# Side-chain changes in a minibinder against a PemK/MazF family toxin

Target, a bacterial type II toxin-antitoxin system PemK/MazF family toxin: MAAPAFGTIILVPFPFTDQSAARQRPAVVVSSSAYHRARQDLILMPVTSQLRVNAFGDLLVQDWQAARLLMPSAVKPVLATLAQSLVIKPLGALSPRDQAALKALIPQLLG

Starting minibinder, 84 residues: SLLAEVQGHLAEIRRLLRQVREEGASPELIEAIRSRKAELVRAFERMVAAQGGVSAESDRNDEIHAQILYIDHLLELLEEAAAQ

The predicted pose of the binder on its target:
């Protein structure tokens, strides 16, 4: 089964281990298709309902309803990995403009 | 309280899901889960709205949000299976 694409929202075990399957958090896939073809994991950034003013690196999800989130949300500037085999089902995807904003943000977080 | 209401809905949905595991999915059980999930979402939205944006509760909110998304995922699977 193909890995979920950049911008896809999935549920992940918190704190990103398979031993915590009973506690899950929404996260967005930030790894590229080239990464997925070459590796066995995904790189993710968590989604939160905590909307903070002037928090460097937070990305407000403009189109959260289109992404099938339940409430206004932001993507946190925290990276984690998850084995591709642990993905159960994609739950939604960021809109094109939110994906573009995320792509513009990533080089600002990683240097 | 609104939190107690949310937690009560979560507990009832967990009970209904256990019943599905024990007895199999039925249209009645699927509808009961769907109906209770709708109540849970409304209660959660009211709870978050009442908080105003107080960051001290955001971890709890994110955990509940994820539980609702997971329940939504399970409900989709049950509905797909029933449509076969």
């Amino acid at each position: 089964m193909a890995a979920p694409a950049f911008g896809t929202i999935i549920l992940v075990p918190f704190p990103f281990t398979d031993q915590s399957a009973a506690r899950q958090r929404p996260a967005v896939v930030v790894s590229s298709s080239a990464y997925h073809r070459a590796r066995q994991d995904l790189i993710l950034m968590p989604v939160t309902s905590q909307l903070r003013v002037n928090a460097f690196g937070d990305l407000l999800v403009q189109d959260w309803q289109a992404a099938r989130l339940l409430m206004p949300s932001a993507v946190k500037p925290v990276l984690a990995t998850l084995a591709q085999s642990l993905v159960i089902k994609p739950l939604g995807a960021l809109s094109p403009r939110d994906q573009a904003a995320l792509k513009a943000l990533i080089p600002q977080l990683l240097g | 309280s609104l939190l107690a209401e949310v937690q009560g809905h979560l507990a009832e949905i967990r009970r209904l899901l256990r019943q599905v595991r024990e007895e199999g999915a039925s249209p009645e059980l699927i509808e009961a889960i769907r109906s209770r999930k709708a109540e849970l979402v409304r209660a959660f939205e009211r709870m978050v709205a009442a908080q105003g944006g107080v960051s001290a509760e955001s971890d709890r909110n994110d955990e509940i949000h994820a539980q609702i998304l997971y329940i939504d995922h399970l409900l989709e699977l049950l509905e797909e299976a029933a449509a076969q």

The target site comprised strand residues L11, Q24, R25, P26, I88, K89 and L91, and loop residues R23, T48, S49, Q50, L51, L69, L70 and M71. All structures and binding outcomes were computational predictions, not experimental observations.

Each trial modified the best design so far, termed the parent sequence, and was compared with it. Changes always denote binder residues and were carried forward only where stated.

## Helix 3 and the preceding loop

Trial 1 introduced D72S into helix 3 of the starting design, which could not be placed reliably on the target. The prediction flagged it as probably indistinguishable from the parent sequence. S72 formed no persistent target contact.

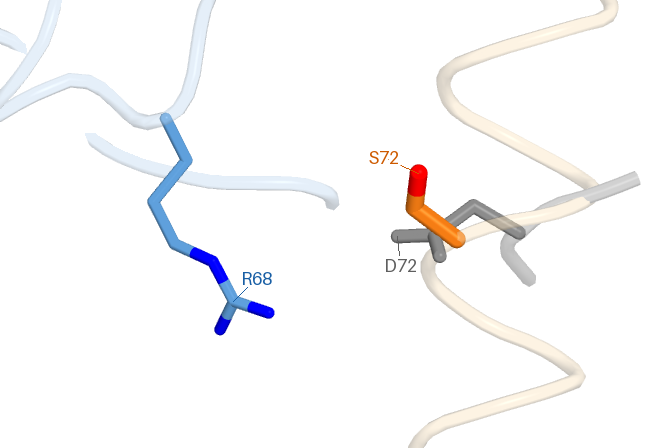
D72S near target R68, with the old side chain gray, the new one orange and target residues blue. Throughout, dashed lines are the polar contacts of just the one model drawn; some don't hold up in repeat predictions, and the text doesn't count them.

Trial 2 examined N61Y, at another helix 3 position without defined partners. Predicted binding was essentially unaffected. The binder's placement remained uncertain, precluding a structural interpretation.

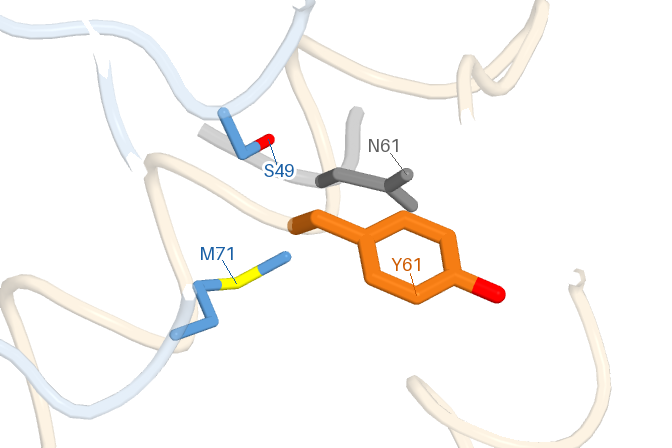
N61Y with target S49 and M71.

Trial 3 combined a loop change and a helix 3 change, G53V+A66G; neither original residue had assignable contacts. Tighter binding was computed, and both changes were carried forward. Binder V53 grazed target L51, while G66 lay just against target L11 and P26. Removing a methyl group may have let the helix approach more closely, but neither change was tested alone.

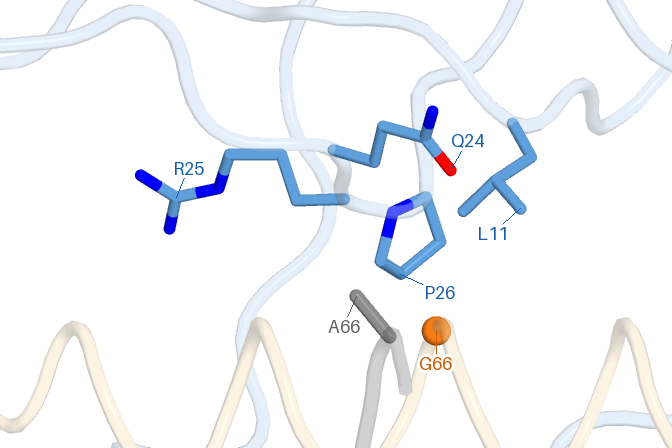
A66G with target L11, Q24, R25 and P26.

Trial 4, E63D, shortened a glutamate that lay against target R23 and formed a salt bridge with it. In this variant, modelled binding was much stronger than in the parent sequence, and the change was kept. D63 paired with target R25, binder H65 gained target M71, and binder Y70 gained target Q24 and I88. Salt bridges from binder D62 to target R25 and binder E76 to target R68 disappeared. The shorter acid plausibly preserved charge pairing while allowing the helix to pack better.

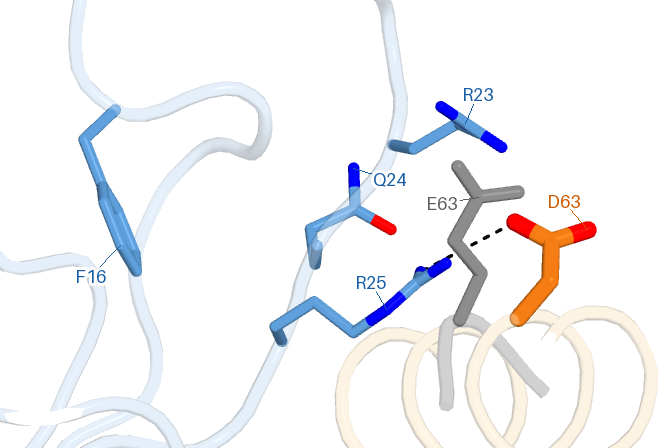
E63D with target F16, R23, Q24 and R25.

Trial 5, D63Q, replaced the aspartate paired with target R25 by a longer, neutral amide. The predicted effect was strongly unfavorable. Q63 only brushed target R23 and Q24, and the binder shifted, with its D62 taking over target R25 and its H65 losing target M71. Both charge and length probably mattered at position 63.

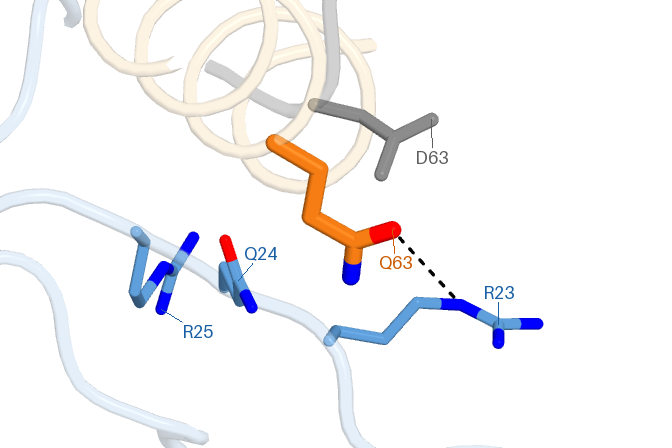
D63Q with target R23, Q24 and R25.

Trial 6, V53W, enlarged the loop residue that lightly touched target L51. The prediction marked it as probably much looser than the parent sequence. W53 made fuller contact with target L51, so the contacts did not explain the loss; the bulky indole may have been difficult to accommodate in the loop.

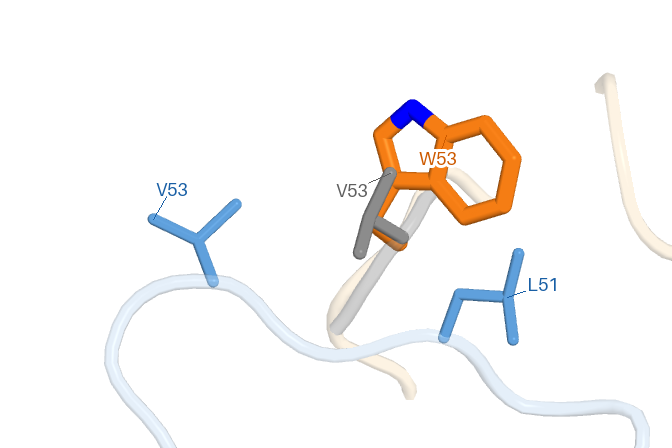
V53W with target L51 and V53, the old binder superimposed on the new pose.

Trial 7 examined N61S, shortening an asparagine that rested against target M71. Predicted binding was greatly diminished. S61 scarcely reached target S49, and binder H65 lost its packing against target L69 and M71. The asparagine may have both covered the methionine and supported the histidine one helical turn away.

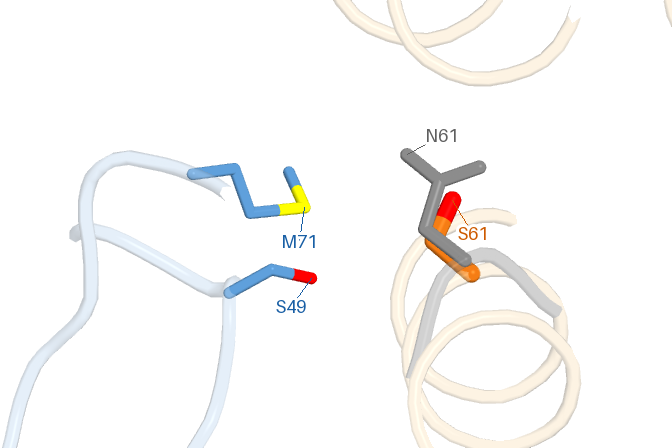
N61S with target S49 and M71.

Trial 8, H65M, replaced that histidine, which contacted target L69, L70 and M71 and hydrogen-bonded to the L70 backbone. Weaker binding was computed. M65 lay against target P26 instead. Methionine lacks the ring and its hydrogen-bonding nitrogens, suggesting that hydrophobicity alone was insufficient to engage this target loop.

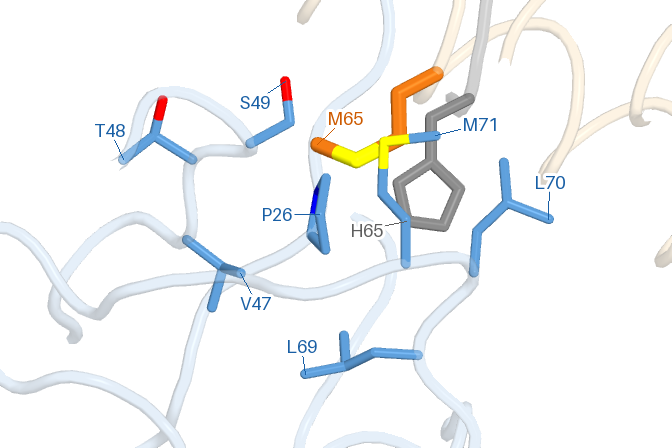
H65M with target P26, L69, L70 and M71 among the surrounding residues.

Trial 9, S58A, removed the hydroxyl from a serine adjoining target Q50. The variant's predicted association was stronger than that of the parent sequence, and A58 was retained. It contacted the same glutamine, leaving the gain unexplained by contacts. Alanine's greater helix propensity, or a lower cost of shedding water, may have contributed.

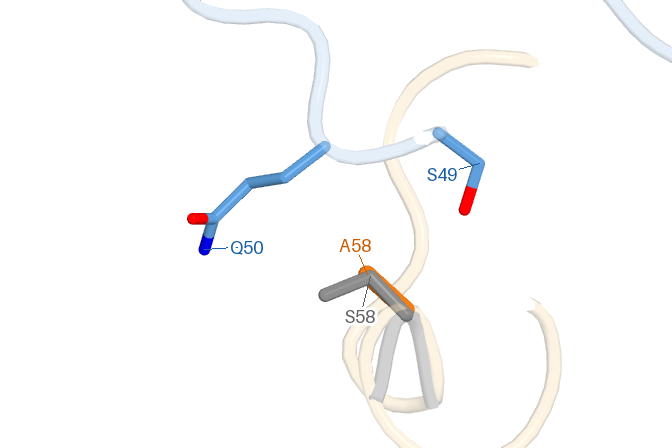
S58A with target S49 and Q50.

## Packing around target L70 and M71

Trial 10, I68L, altered the branching of a helix 3 side chain set against target L70. The change was predicted to be unfavorable. L68 kept that partner, but the binder moved: its E45 and D59 gained contacts, while its V48 and N61 lost target M71 and its A58 lost target Q50. Isoleucine's shape apparently suited the surrounding packing better.

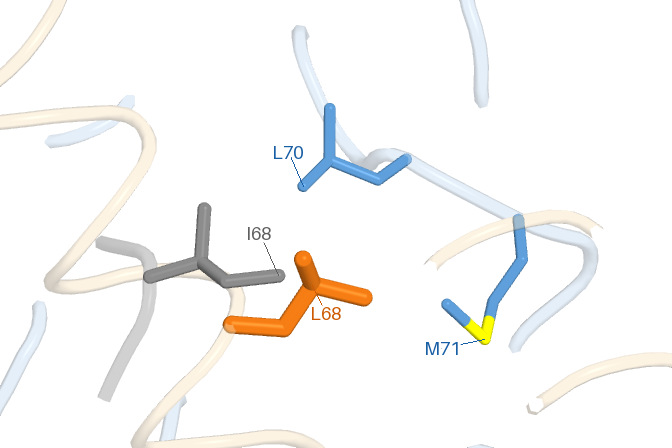
I68L with target L70 and M71.

Trial 11, F44Y, added a hydroxyl to the helix 2 ring that lay on target M71. It was flagged computationally as probably looser than the parent sequence. Y44 kept that contact and hydrogen-bonded to target S49, but the binder was repositioned and its V48 and N61 left target M71. Satisfying the hydroxyl may have cost more in packing than the new bond returned.

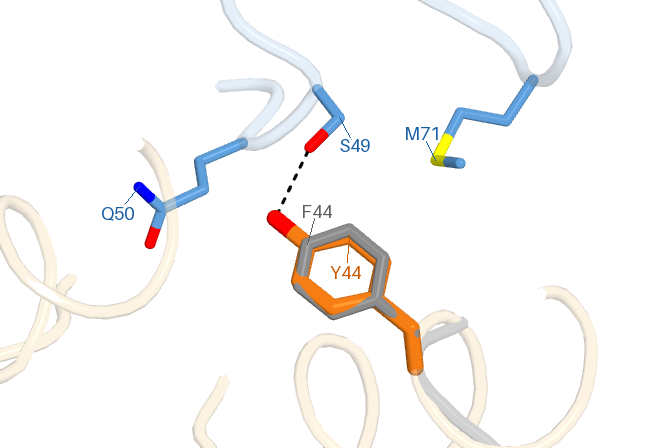
F44Y with target S49, Q50 and M71, the old binder superimposed on the new pose.

Trial 12 examined F44L, removing the same ring from beside target M71. Modelled binding was diminished. L44 still reached the methionine and binder L69 gained target L70, but binder N61 again lost target M71. Together, the two substitutions suggested that a large ring without a polar group fitted best.

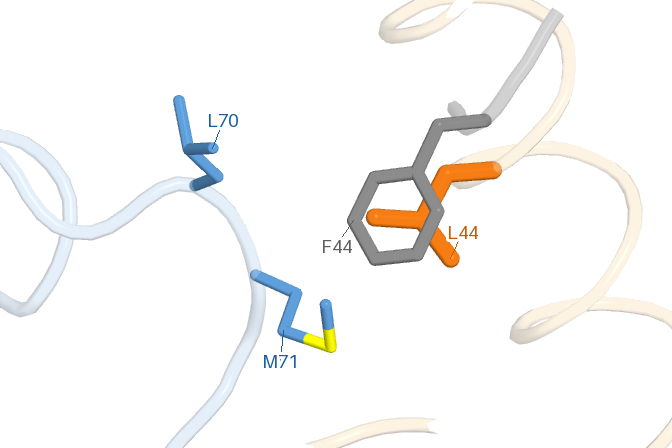
F44L with target L70 and M71.

## The target strands and their flanking loops

Trial 13 introduced D62N+H65M. Binder D62 had contacted target R25 and T48 and hydrogen-bonded to target T48 and S49, while H65 engaged target L69, L70 and M71. Much weaker binding was computed. N62 preserved the aspartate's contacts and added a backbone hydrogen bond to target R25; M65 again turned to target P26, and binder N61 lost target M71. The loss exceeded that for H65M alone in an earlier parent sequence, suggesting a role for the negative charge, although D62N was not isolated.

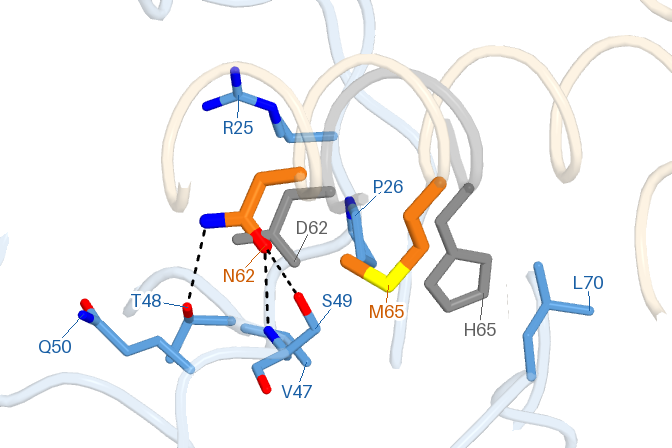
D62N+H65M with target residues including R25, P26, T48, S49 and L70.

Trial 14 introduced L69F+Y70I in helix 3. Binder L69 had covered target L11, P26 and L91, and binder Y70 had met target L11, Q24 and I88. This variant was expected to bind far more weakly than the parent sequence. F69 additionally reached target L69 and L70, I70 lost target I88, and the binder shifted, shedding contacts with target Q50 and M71. Crowding by the new ring, loss of the old one, or both could have been responsible.

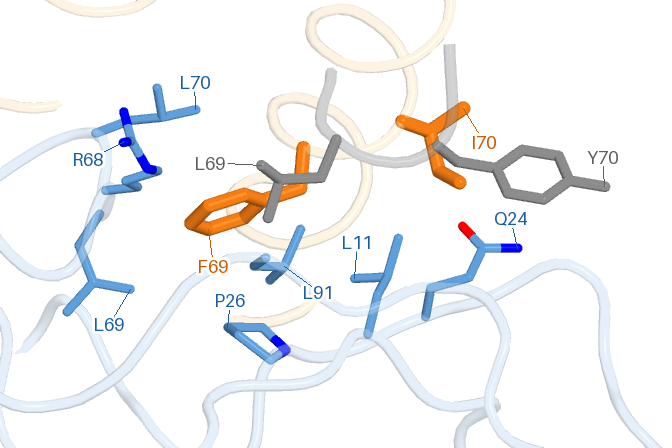
L69F+Y70I with target residues including L11, Q24, P26, L69, L70 and L91.

Trial 15, E45Q, neutralized a helix 2 glutamate that had no consistent target partner. The predicted effect was favorable, and the change was carried forward. Q45 hydrogen-bonded to the backbone of target L70. An amide can donate a hydrogen bond to a backbone carbonyl, whereas a carboxylate cannot, which plausibly explained the gain.

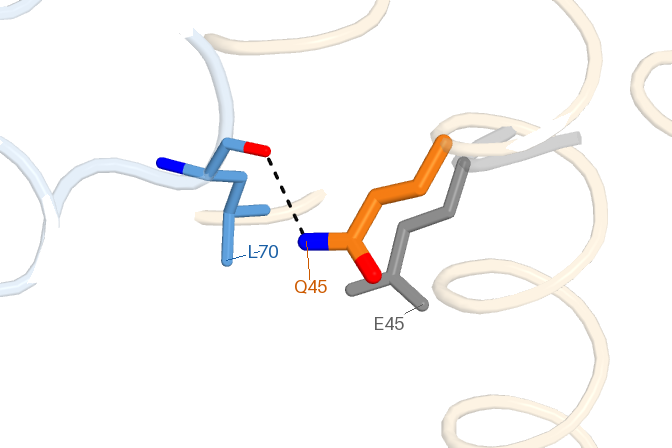
E45Q with target L70.

Trial 16, G66E, placed an acid where glycine had skimmed target L11 and Q24. The prediction flagged it as probably far looser than the parent sequence. E66 formed salt bridges with target R23 and R25, but binder D62 lost its packing against R25 and binder D63 its salt bridge to it. Binder H65 also lost target L69. The glutamate probably competed for arginines already engaged and crowded a close approach of the helix.

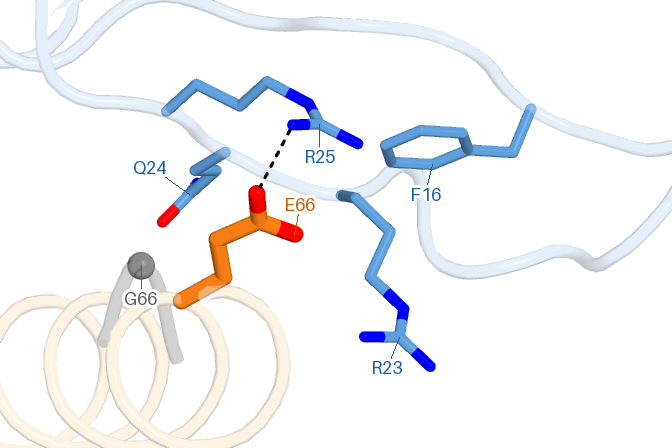
G66E with target F16, R23, Q24 and R25.

Trial 17 examined L69I, at the binder leucine seated on target L11, P26 and L91. Computed binding was reduced. I69 kept those partners, but binder H73 lost target I88, and new salt bridges from binder D59 to target R23 and R25 apparently did not compensate. Branching nearer the backbone may have disturbed the fit against the strands.

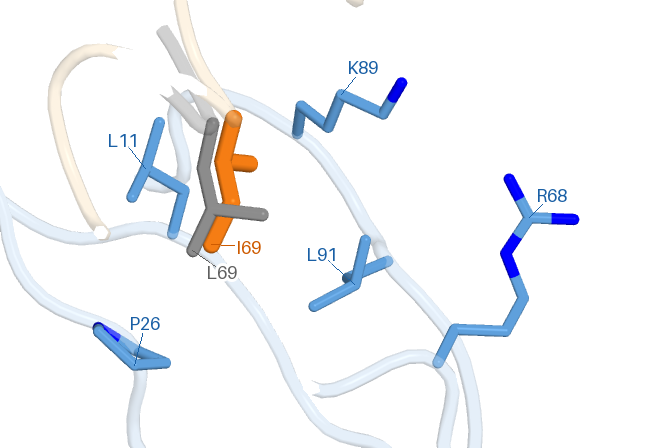
L69I with target L11, P26, R68, K89 and L91.

Trial 18, D63W, replaced an aspartate that by then formed salt bridges with both target R23 and R25. The calculation gave much weaker binding. W63 lay against target R23 and hydrogen-bonded to the target F14 backbone, but the charge pairing was gone. As with glutamine, a neutral residue seemed a poor substitute for the short acid.

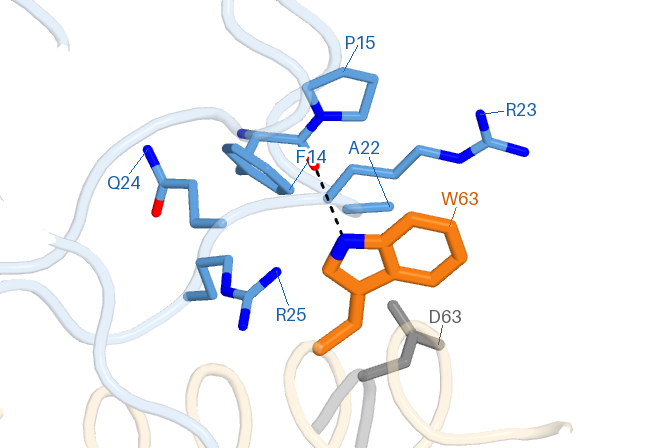
D63W with target residues including F14, R23, Q24 and R25.

## The assembled interface

The best design carried E45Q+G53V+S58A+E63D+A66G. It had a confidently modelled interface and was predicted to bind far better than the starting design.

Final sequence: SLLAEVQGHLAEIRRLLRQVREEGASPELIEAIRSRKAELVRAFQRMVAAQGVVSAEADRNDDIHGQILYIDHLLELLEEAAAQ

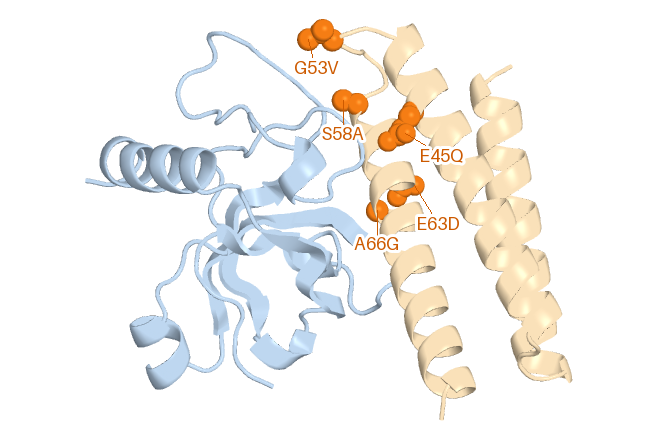
The final complex, with the target pale blue, the binder pale orange and side chains differing from the start as orange spheres.

The predictions favored a binder that set helix 3 closely against the target, with short acids facing its arginines. Binder D63 paired with target R23 and R25 and outperformed glutamate, glutamine and tryptophan, while binder D62 hydrogen-bonded to target T48 and S49. Along the strands, binder L69 and Y70 covered the patch around target L11, with leucine preferred to isoleucine at 69. Binder H73 and E76, neither of them varied, extended the interface to target I88 and K89.

Around target L70 and M71, the predictions favored a mixture of nonpolar shape and polar side chains: binder F44 and I68 for packing, alongside the unvaried V48, N61 against the methionine, and H65 and Q45 for hydrogen bonds to the target backbone. Alanine was preferred to serine at binder position 58, and binder V53 and G66 were favored as a pair.

The predictions disfavored neutralizing binder position 63, placing tryptophan at 53 or glutamate at 66, shortening N61, and exchanging H65 for methionine. Even conservative substitutions at binder positions 44, 68 and 69 weakened modelled binding, and new contacts often failed to offset those they displaced.